Q: The target is a fatty acid kinase subunit A-like middle domain-containing protein from unclassified Candidatus Omnitrophota, possibly just one domain of it.

Target sequence: MITKYALEFILHSKDSSPEIIKNSLAEFGNGLVVSLDSTQKENCNYRVSMITEDPTLVFDLCSQLGRIRSVKVQEAVV

Starting antibody Fv, with VH and VL each numbered sequentially: VH: QVQLQQSGPELVRPGVSVKISCKGSGYTFTKSYMHWVKQSHAKSLEWIGVFLIRFNLINYNQKFKGRATMTVDKSSSTAYMELARLTSEDSAIYYCARFERRLGEPYYLQYWGQGTSVTVSS VL: DIVLTQSPASLAVSLGQRATISCRASESVQLSEFIFMNWFQQKPGQPPKLLISAASRLASGVPARFIGSGSGTDFSLNIHPVEEDDTAMYFCQQSIYAPATFGGGTKLEIK

The predicted pose of the binder on its target:
């Protein structure tokens, strides 16, 4: 059994889009949702949520796209 | 086998530009993320930026933005980094590098070019 | 930018002894339990080689005598026992926020 993690974070990226973020992360998990963070005035903060087997791999990739904030990670209970 | 082959040494005068090539082989070039790194001296390593080739997106270190230009030629699987308005402080070895970690792999795969020496002299 | 301060700048160690290299970051390089501090080795005339990722995870083919540790802002690389082949420059590097930055390097020599 491979452990899965529920992952949620904010990605601040000036040169990205929901589509670029979705395409970058698609192979690393399921249930991927990317939306603009409505709590910020700048249109470059994206809320990302997904289920993944490897949160570090997701973060390594996202650090190339921007700055990661507000991380919530929870082991998925089956 | 993954290989990154860089262009040869450059000796140039101040104020000109240099364009370094990095030809990849042994992997799907368009799915790679290409990093460029500068090493001025044995103790000085600086990240120039990354080209997310799959998405045609470039993230430059702000220090080099406006002087460095990263491009790719997908048909020849070659990445390029051009540095403009050279000064003696740009004399360095420049590396291209591809880092990869795949789902289920416990370690990074790393592939480096051999380095390109750039010497800026009057 | 995150500044990484390495110490010592240079280190001479007898064969078979322990070498310890420190790296301090100007701000945390950790998100929750996930750490973004890496260590590189560079021998003369070669590109850098990744030794350790995530503070303590060995890269492929790296012997277990290389031991990384630390969290938050304070990290170390231990080499024990030191072997002749370990003569090199060693760099810490953070990958949490662009631009990725490197420490100033530590030259390890076998005396």
């Amino acid at each position: 059994m491979i452990t899965k993690y529920a992952l949620e974070f904010i990605l601040h990226s000036k040169d990205s889009s929901p589509e670029i973020i979705k395409n970058s992360l698609a192979e690393f998990g399921n249930g991927l949702v990317v939306s603009l963070d409505s709590t910020q005035k700048e249109n470059c903060n994206y809320r990302v949520s997904m289920i993944t087997e490897d949160p570090t791999l997701v973060f390594d990739l996202c650090s190339q796209l921007g700055r990661i904030r507000s991380v919530k990670v929870q082991e998925a209970v089956v | 086998q993954v290989q990154l082959q860089q262009s040869g040494p450059e000796l140039v005068r101040p104020g000109v530009s240099v364009k370094i090539s990095c030809k990849g082989s042994g992997y799907t070039f368009t799915k790679s993320y290409m990093h460029w790194v500068k090493q001025s001296h044995a103790k000085s390593l600086e990240w120039i930026g990354v080209f997310l080739i799959r998405f045609n997106l470039i993230n430059y270190n702000q220090k080099f933005k406006g002087r460095a230009t990263m491009t790719v030629d997908k048909s020849s699987s070659t990445a390029y980094m051009e540095l403009a308005r050279l000064t003696s402080e740009d004399s360095a070895i420049y590396y291209c590098a591809r880092f990869e970690r795949r789902l289920g792999e416990p370690y990074y795969l790393q592939y480096w070019g051999q380095g390109t020496s750039v010497t800026v002299s009057s | 930018d995150i500044v990484l301060t390495q110490s010592p700048a240079s280190l001479a160690v007898s064969l078979g002894q322990r070498a310890t290299i420190s790296c301090r970051a100007s701000e945390s390089v950790q998100l929750s339990e996930f750490i973004f501090m890496n260590w590189f080795q560079q021998k003369p005339g070669q590109p850098p080689k990744l030794l350790i990722s995530a503070a303590s995870r060995l890269a492929s083919g790296v012997p277990a005598r290389f031991i990384g540790s630390g969290s938050g802002t304070d990290f170390s690389l231990n080499i024990h026992p030191v072997e002749e082949d370990d003569t090199a420059m060693y760099f810490c590097q953070q990958s949490i926020y662009a631009p990725a930055t490197f420490g100033g390097g530590t030259k390890l020599e076998i005396k």

A: All structures and effects here are computed predictions, with no binding measurements behind them.

Q: What does the first trial, VH Leu103 to Phe and VL Phe34 to Leu, do?

A: It is predicted to weaken binding, so the start is kept. VH Leu103 only grazes the target, whereas VL Phe34, in CDR-L1, rests on target Pro55, Phe59 and Val73. Leucine may cover this nonpolar patch less well, but the variant cannot be placed reliably.

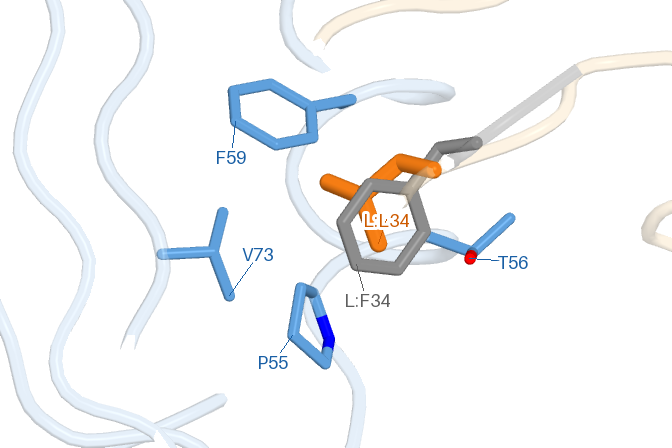
VL Phe34 to Leu near target Pro55, Phe59 and Val73, with the old side chain gray, the new orange and target residues blue. Throughout, dashed lines are the polar contacts of just the one model drawn; the text follows the consensus of the predictions, so the two can differ.

Q: What about VH Leu52 to Met, Leu57 to Tyr and Asn59 to Ala, with VL Tyr97 to Glu?

A: Predicted binding is about unchanged, and the start stays. In CDR-H2, Met52 additionally reaches target Gln64, and Tyr57 reaches target Leu65. However, VH Ala59 and VL Glu97 give up hydrogen bonds to the target backbone at Gln64 and Ile68, perhaps offsetting the added packing.

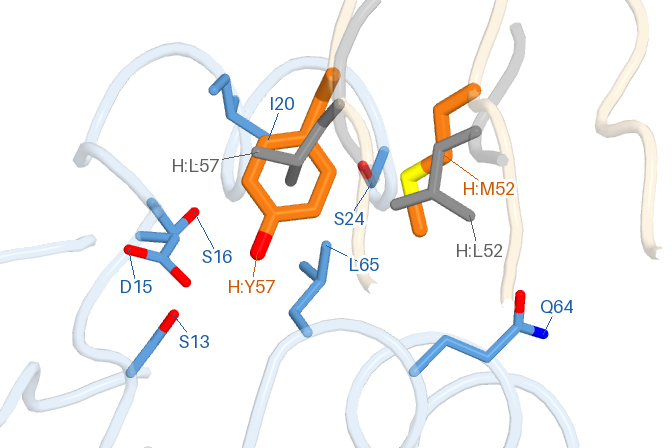
VH Leu57 to Tyr and Leu52 to Met near target Asp15, Ile20, Gln64 and Leu65.

Q: And VH Phe55 to Tyr and Leu103 to Phe, with VL Tyr97 to Trp?

A: There is no clear predicted gain or loss, so none is kept. VH Tyr55 retains target Ser24 but leaves Asn23, and VH Phe103 settles against target Glu53 and Leu57. VL Trp97 stays on target Arg67 without the Ile68 hydrogen bond. Phe103 seems tolerable, which points to VL Leu34 in the first trial.

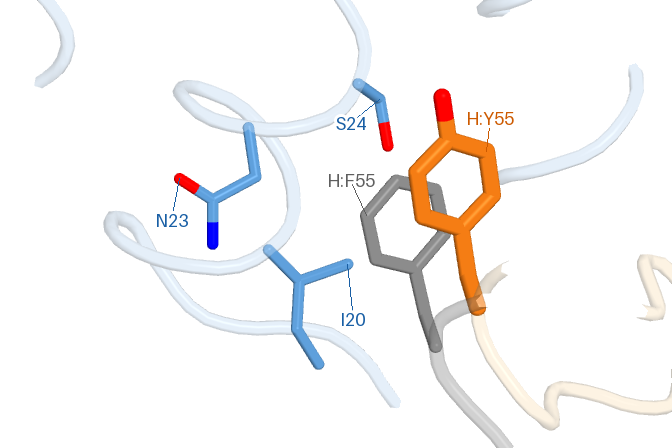
VH Phe55 to Tyr near target Asn23 and Ser24.

Q: How does VH Arg101 to Phe fare with VL Phe34 to Met and Ser95 to Asp?

A: This is a much poorer predicted binder and is dropped. Originally, VH Arg101 lies against target Leu57, VL Phe34 covers the nonpolar patch, and the VL Ser95 backbone hydrogen-bonds to target Ser63. With no trustworthy pose for the variant, the cause is unclear.

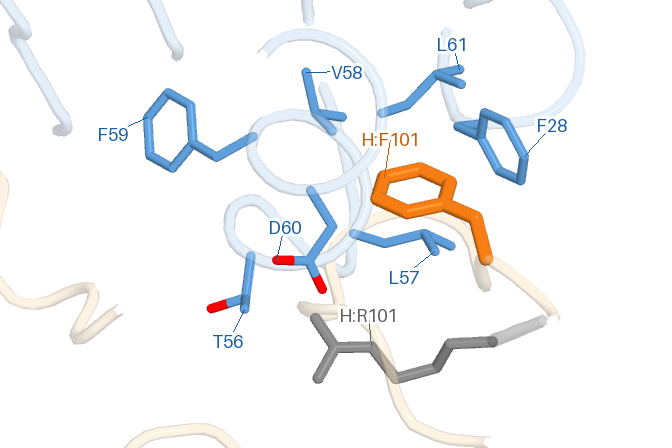
VH Arg101 to Phe, laid onto the earlier pose, near target Leu57 and Asp60.

Q: What comes of VH Arg102 to Lys, with VL Ser95 to Thr and Tyr97 to Glu?

A: The effect is computed to be neutral, leaving the start in place. VH Lys102, like the arginine, just brushes target Leu57. VL Thr95 keeps the bond to target Ser63, as a backbone interaction allows. VL Glu97 lies against target Arg67 but loses the Ile68 hydrogen bond.

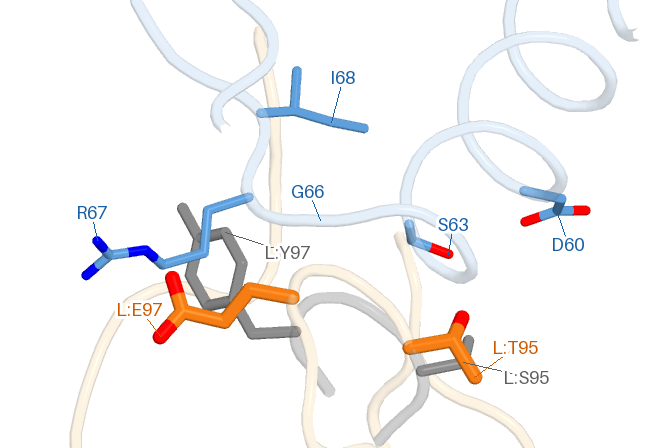
VL Tyr97 to Glu and Ser95 to Thr near target Ser63, Arg67 and Ile68.

Q: What about VH Tyr33 to Trp, Leu52 to Ile and Asn56 to Asp, with VL Ser32 to Ala?

A: The variant is predicted to bind far more tightly and becomes the best design so far. In CDR-H1, Trp33 spans target Asp60 and Leu61, where tyrosine covered only Leu61. VH Ile52 leaves target Leu65, VH Asp56 makes no lasting contact, and VL Ala32 grazes the target. VH Asn59 gains a hydrogen bond to target Gln64, while VL Ser95 loses its bond. The broader ring plausibly helps, but is not tested alone.

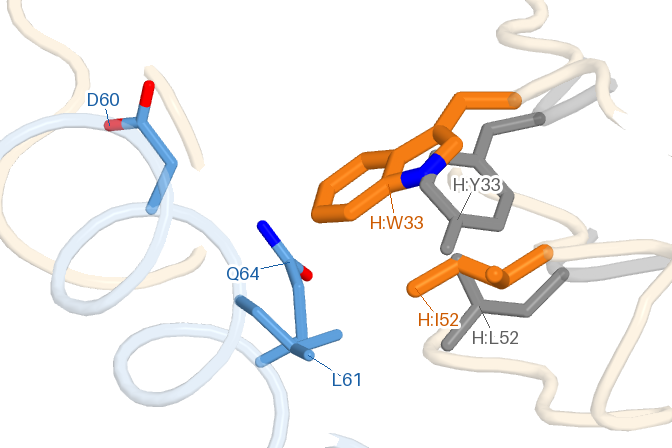
VH Tyr33 to Trp and Leu52 to Ile near target Asp60, Leu61 and Gln64, with the old binder laid onto the new pose.

Q: On that design, what do VH Tyr108 to Arg and VL Phe34 to Leu do?

A: They bring a large predicted loss and are discarded. VH Tyr108, in CDR-H3, only skims target Asp60 beforehand, while VL Phe34 still covers target Pro55, Phe59 and Val73. The variant's pose is too uncertain to interpret.

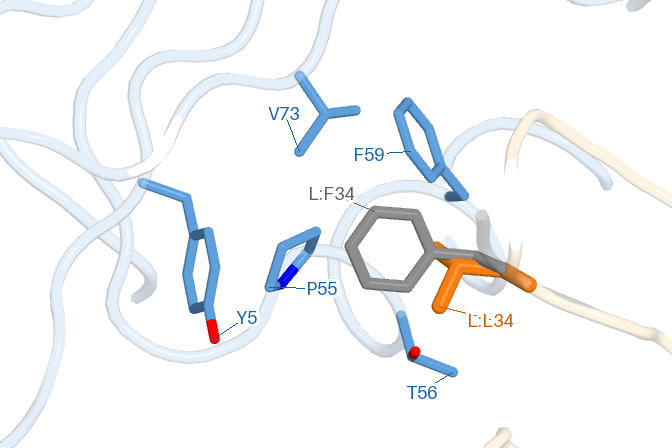
VL Phe34 to Leu near target Pro55, Phe59 and Val73.

Q: And VH Tyr108 to Arg with VL Ile96 to Leu?

A: Predicted binding holds level, so neither is adopted. VH Arg108 forms a salt bridge with target Asp60, VL Leu96 remains peripheral, and VL Tyr97 loses its hydrogen bond. Since arginine is tolerated here, VL Leu34 probably explains the previous loss.

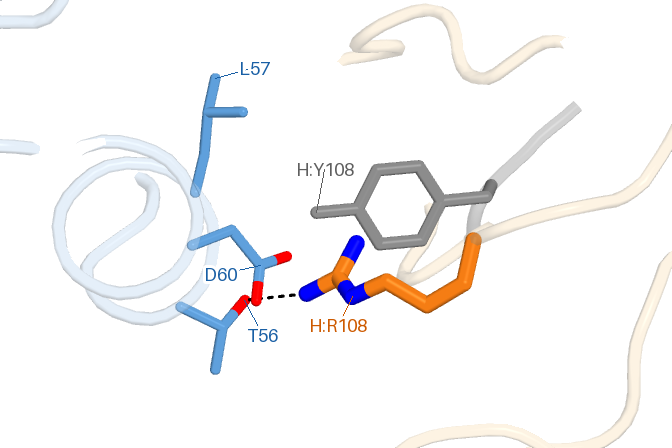
VH Tyr108 to Arg near target Leu57 and Asp60.

Q: How about VH Phe55 to Gln and Leu103 to Arg, with VL Leu31 to Trp and Ala98 to Tyr?

A: The set is computed to be strongly unfavorable and is dropped. VH Gln55 hydrogen-bonds to target Glu27, and VH Arg103 moves from target Glu53 and Asp54 to Ile2. VL Trp31 keeps leucine's partners, while VL Tyr98 adds hydrogen bonds to target Asp60 and Gln64. These seemingly useful contacts do not explain the loss.

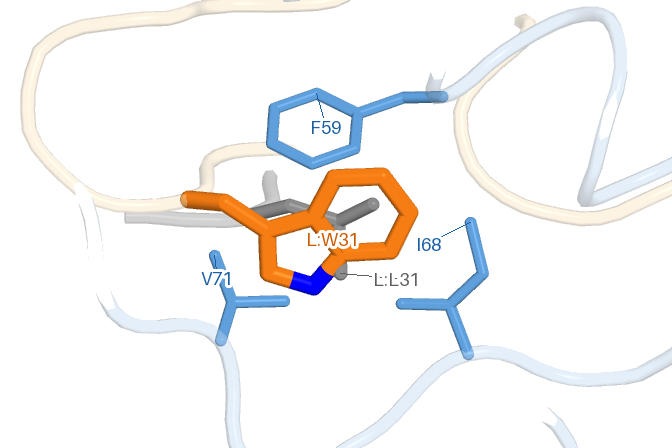
VL Leu31 to Trp near target Phe59, Ile68 and Val71.

Q: What follows from VH Leu109 to Met and VL Glu33 to Gln?

A: This is a better predicted binder, now the best design so far. VH residue 109 has no persistent target contact in either form. VL Gln33 grazes target Tyr5 as well as Val73. Removing a charge beside the nonpolar patch might help, but the contacts offer little explanation.

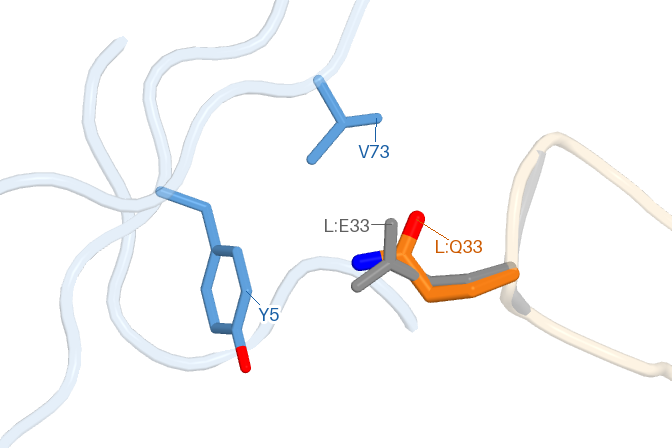
VL Glu33 to Gln near target Tyr5 and Val73.

Q: What about VH Phe55 to Trp and Arg101 to Asn?

A: Binding is predicted to be much weaker, and both are discarded. VH Phe55 sits on target Ser24 and Phe28 by this stage, but tryptophan shifts to Asn23. Neutral VH Asn101 touches target Leu57 and forfeits arginine's salt bridge with Asp54. Either could contribute.

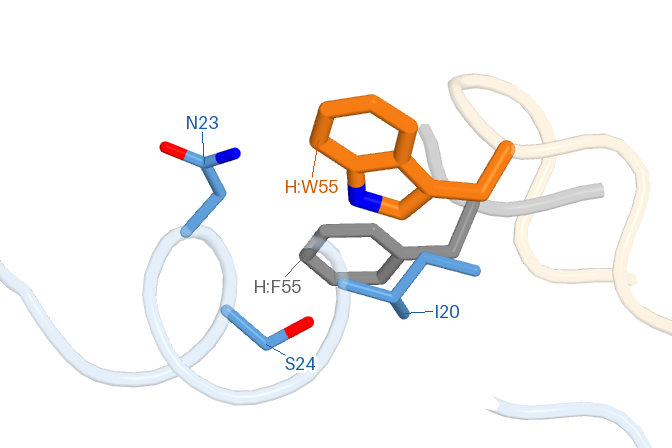
VH Phe55 to Trp near target Asn23 and Ser24, with the old binder laid onto the new pose.

Q: And VH Val50 to Gln and Tyr108 to His, with VL Ile96 to Leu and Tyr97 to Glu?

A: A large predicted loss rules this set out. VH Gln50 adds a hydrogen bond to target Gln64, VL Glu97 forms a salt bridge with target Arg67, and VL Leu96 changes little. But VH Tyr108 now packs against target Leu57 and Asp60 and hydrogen-bonds to the latter. Histidine loses all this, perhaps through shorter reach.

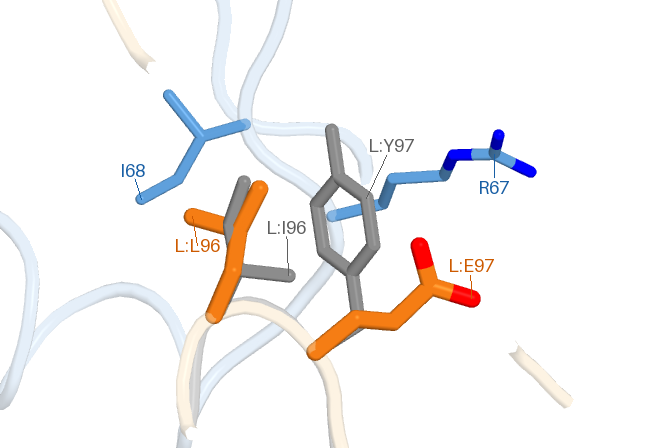
VL Tyr97 to Glu and Ile96 to Leu near target Arg67 and Ile68.

Q: How does VH Tyr108 to Ile fare with VL Phe34 to Val and Tyr97 to Ser?

A: The variant is predicted to bind far more weakly and is not kept. VH Ile108 loses steady contact, VL Val34 retains none of the ring's partners and meets only target Thr56, and VL Ser97 hardly reaches target Arg67. The smaller side chains probably leave too much surface uncovered.

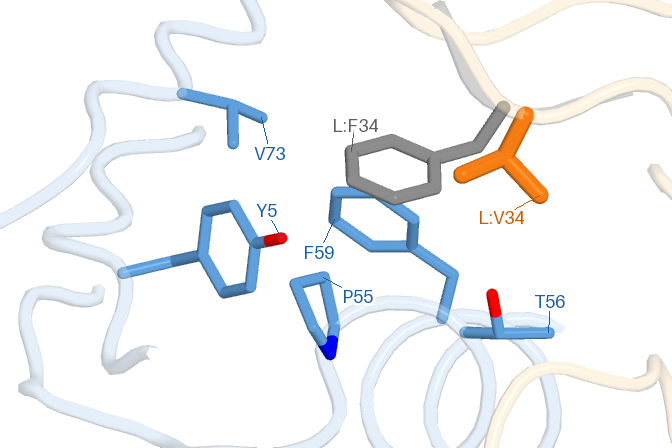
VL Phe34 to Val near target Pro55, Thr56, Phe59 and Val73.

Q: What do VH Arg101 to His and Tyr108 to Gly do?

A: They are computed to be unfavorable and are dropped. VH His101 replaces the salt bridge to target Asp54 with a hydrogen bond and packs on Leu57. VH Gly108, lacking a side chain, abandons target Leu57 and Asp60 and may also loosen the loop.

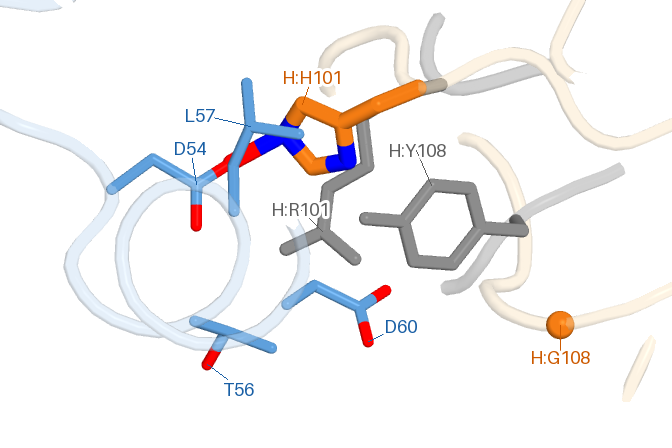
VH Arg101 to His and Tyr108 to Gly near target Asp54, Leu57 and Asp60.

Q: What about VH Arg102 to Lys, with VL Ile96 to Val and Tyr97 to Glu?

A: These are predicted to strengthen binding, giving a new best design so far. In CDR-L3, Glu97 trades the hydrogen bond to target Ile68 for a salt bridge with Arg67. VH Lys102 and VL Val96 make little or no contact, while VL Phe34 shifts from target Phe59 to Thr56. Charge pairing may help, but earlier Glu97 variants bring no gain, so context seems to matter.

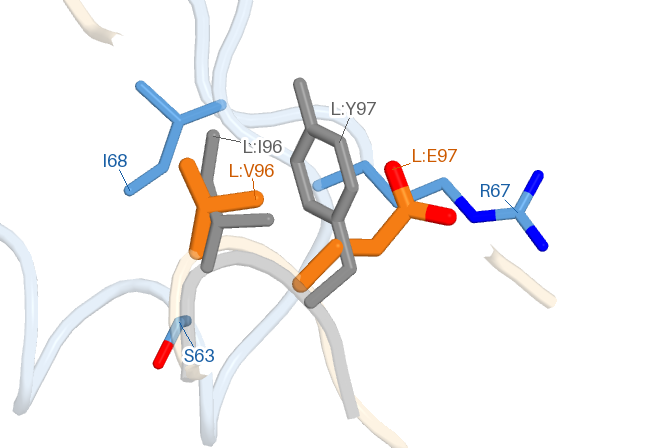
VL Tyr97 to Glu and Ile96 to Val near target Ser63, Arg67 and Ile68.

Q: And VH Arg54 to Trp and Phe55 to Leu, with VL Phe34 to Pro?

A: The result is a far poorer predicted binder, and it is discarded. VH Trp54 exchanges a salt bridge with target Glu27 for packing on Phe28, which VH Leu55 no longer reaches. VL Pro34 touches only target Phe59, leaving Tyr5, Pro55, Thr56 and Val73. The blame cannot be separated.

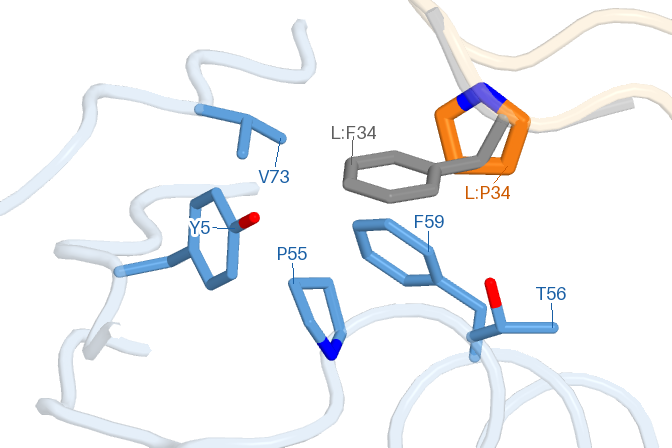
VL Phe34 to Pro near target Tyr5, Pro55, Phe59 and Val73.

Q: What comes of VH Phe99 to Asp and Arg101 to His?

A: Predicted binding barely moves, so neither is kept. VH residue 99 has no stable target contact either way. VH His101 rests on target Leu57 without the Asp54 salt bridge. That bridge thus seems dispensable, suggesting that Gly108 drives the earlier loss with His101.

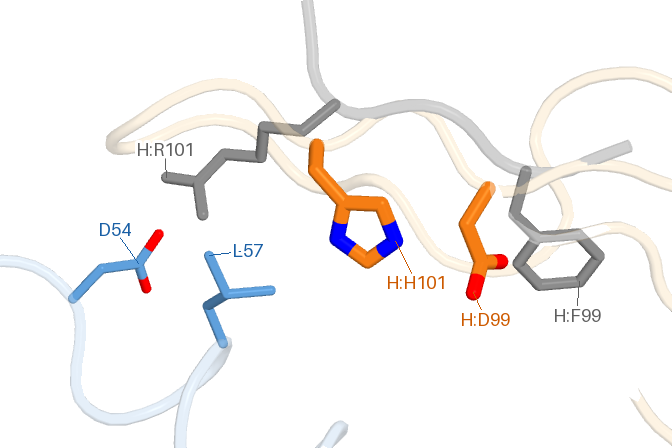
VH Arg101 to His and Phe99 to Asp near target Asp54 and Leu57.

Q: How about VH Tyr108 to Arg, with VL Phe34 to Leu and Glu97 to Phe?

A: They are predicted to weaken binding sharply and are dropped. VH Arg108 again pairs with target Asp60, but VL Phe97 loses target Arg67. VL Leu34 touches target Pro55 and Phe59 while leaving Tyr5, Thr56 and Val73. The two VL substitutions are the likelier causes.

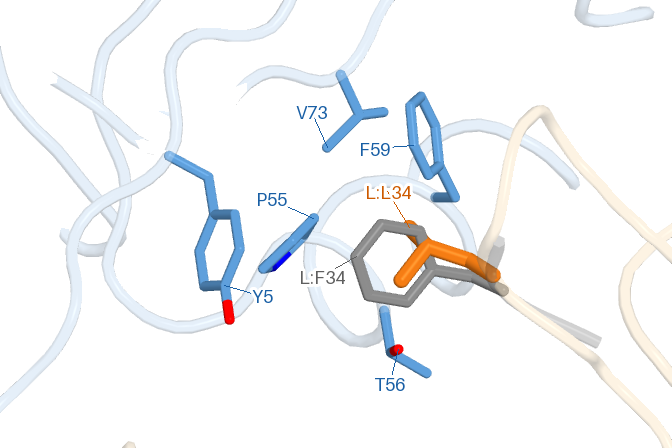
VL Phe34 to Leu near target Tyr5, Pro55, Phe59 and Val73.

Q: Which design is best overall?

A: The one completed by VH Lys102 with VL Val96 and Glu97. It also carries VH Trp33, Ile52, Asp56 and Met109, and VL Ala32 and Gln33. It is a far better predicted binder than the start, with a confidently modelled interface.

Final sequence: VH: QVQLQQSGPELVRPGVSVKISCKGSGYTFTKSWMHWVKQSHAKSLEWIGVFIIRFDLINYNQKFKGRATMTVDKSSSTAYMELARLTSEDSAIYYCARFERKLGEPYYMQYWGQGTSVTVSS VL: DIVLTQSPASLAVSLGQRATISCRASESVQLAQFIFMNWFQQKPGQPPKLLISAASRLASGVPARFIGSGSGTDFSLNIHPVEEDDTAMYFCQQSVEAPATFGGGTKLEIK

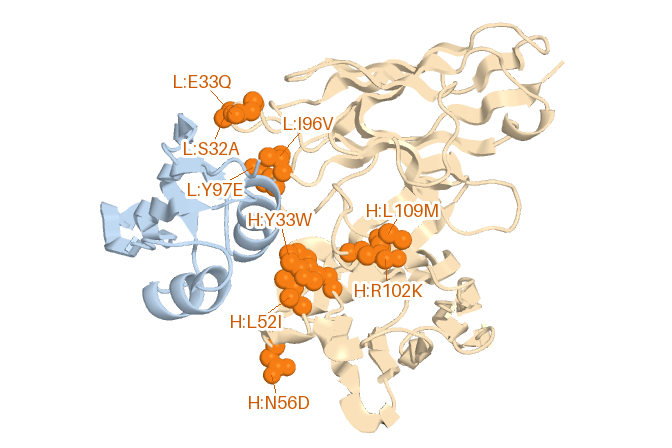
The final complex, with the target pale blue, the binder pale orange and side chains differing from the start as orange spheres.

Q: What does this target want from a binder?

A: The predictions favor aromatic cover over the target helix running from Pro55 to Leu65. That means VH Trp33 on Asp60 and Leu61, VH Tyr108 on Leu57 and Asp60, and VL Phe34 and Phe36 around Pro55, Thr56 and Phe59. Nonpolar VL Leu31 and VH Phe55 extend the cover to target Ile68 and Phe28.

Polar partners complete the modelled interface. VH Asn59 hydrogen-bonds to target Gln64, VL Glu97 pairs with target Arg67, and VH Arg54 and Arg101 pair with target Glu27 and Asp54, though histidine can stand in at 101.

Above all, the predictions discourage replacing VL Phe34: every variant that does so loses, although always alongside other substitutions. They also disfavor shorter side chains at VH 108, where long arginine can still reach target Asp60. Extra hydrogen bonds or salt bridges do not by themselves ensure a predicted gain.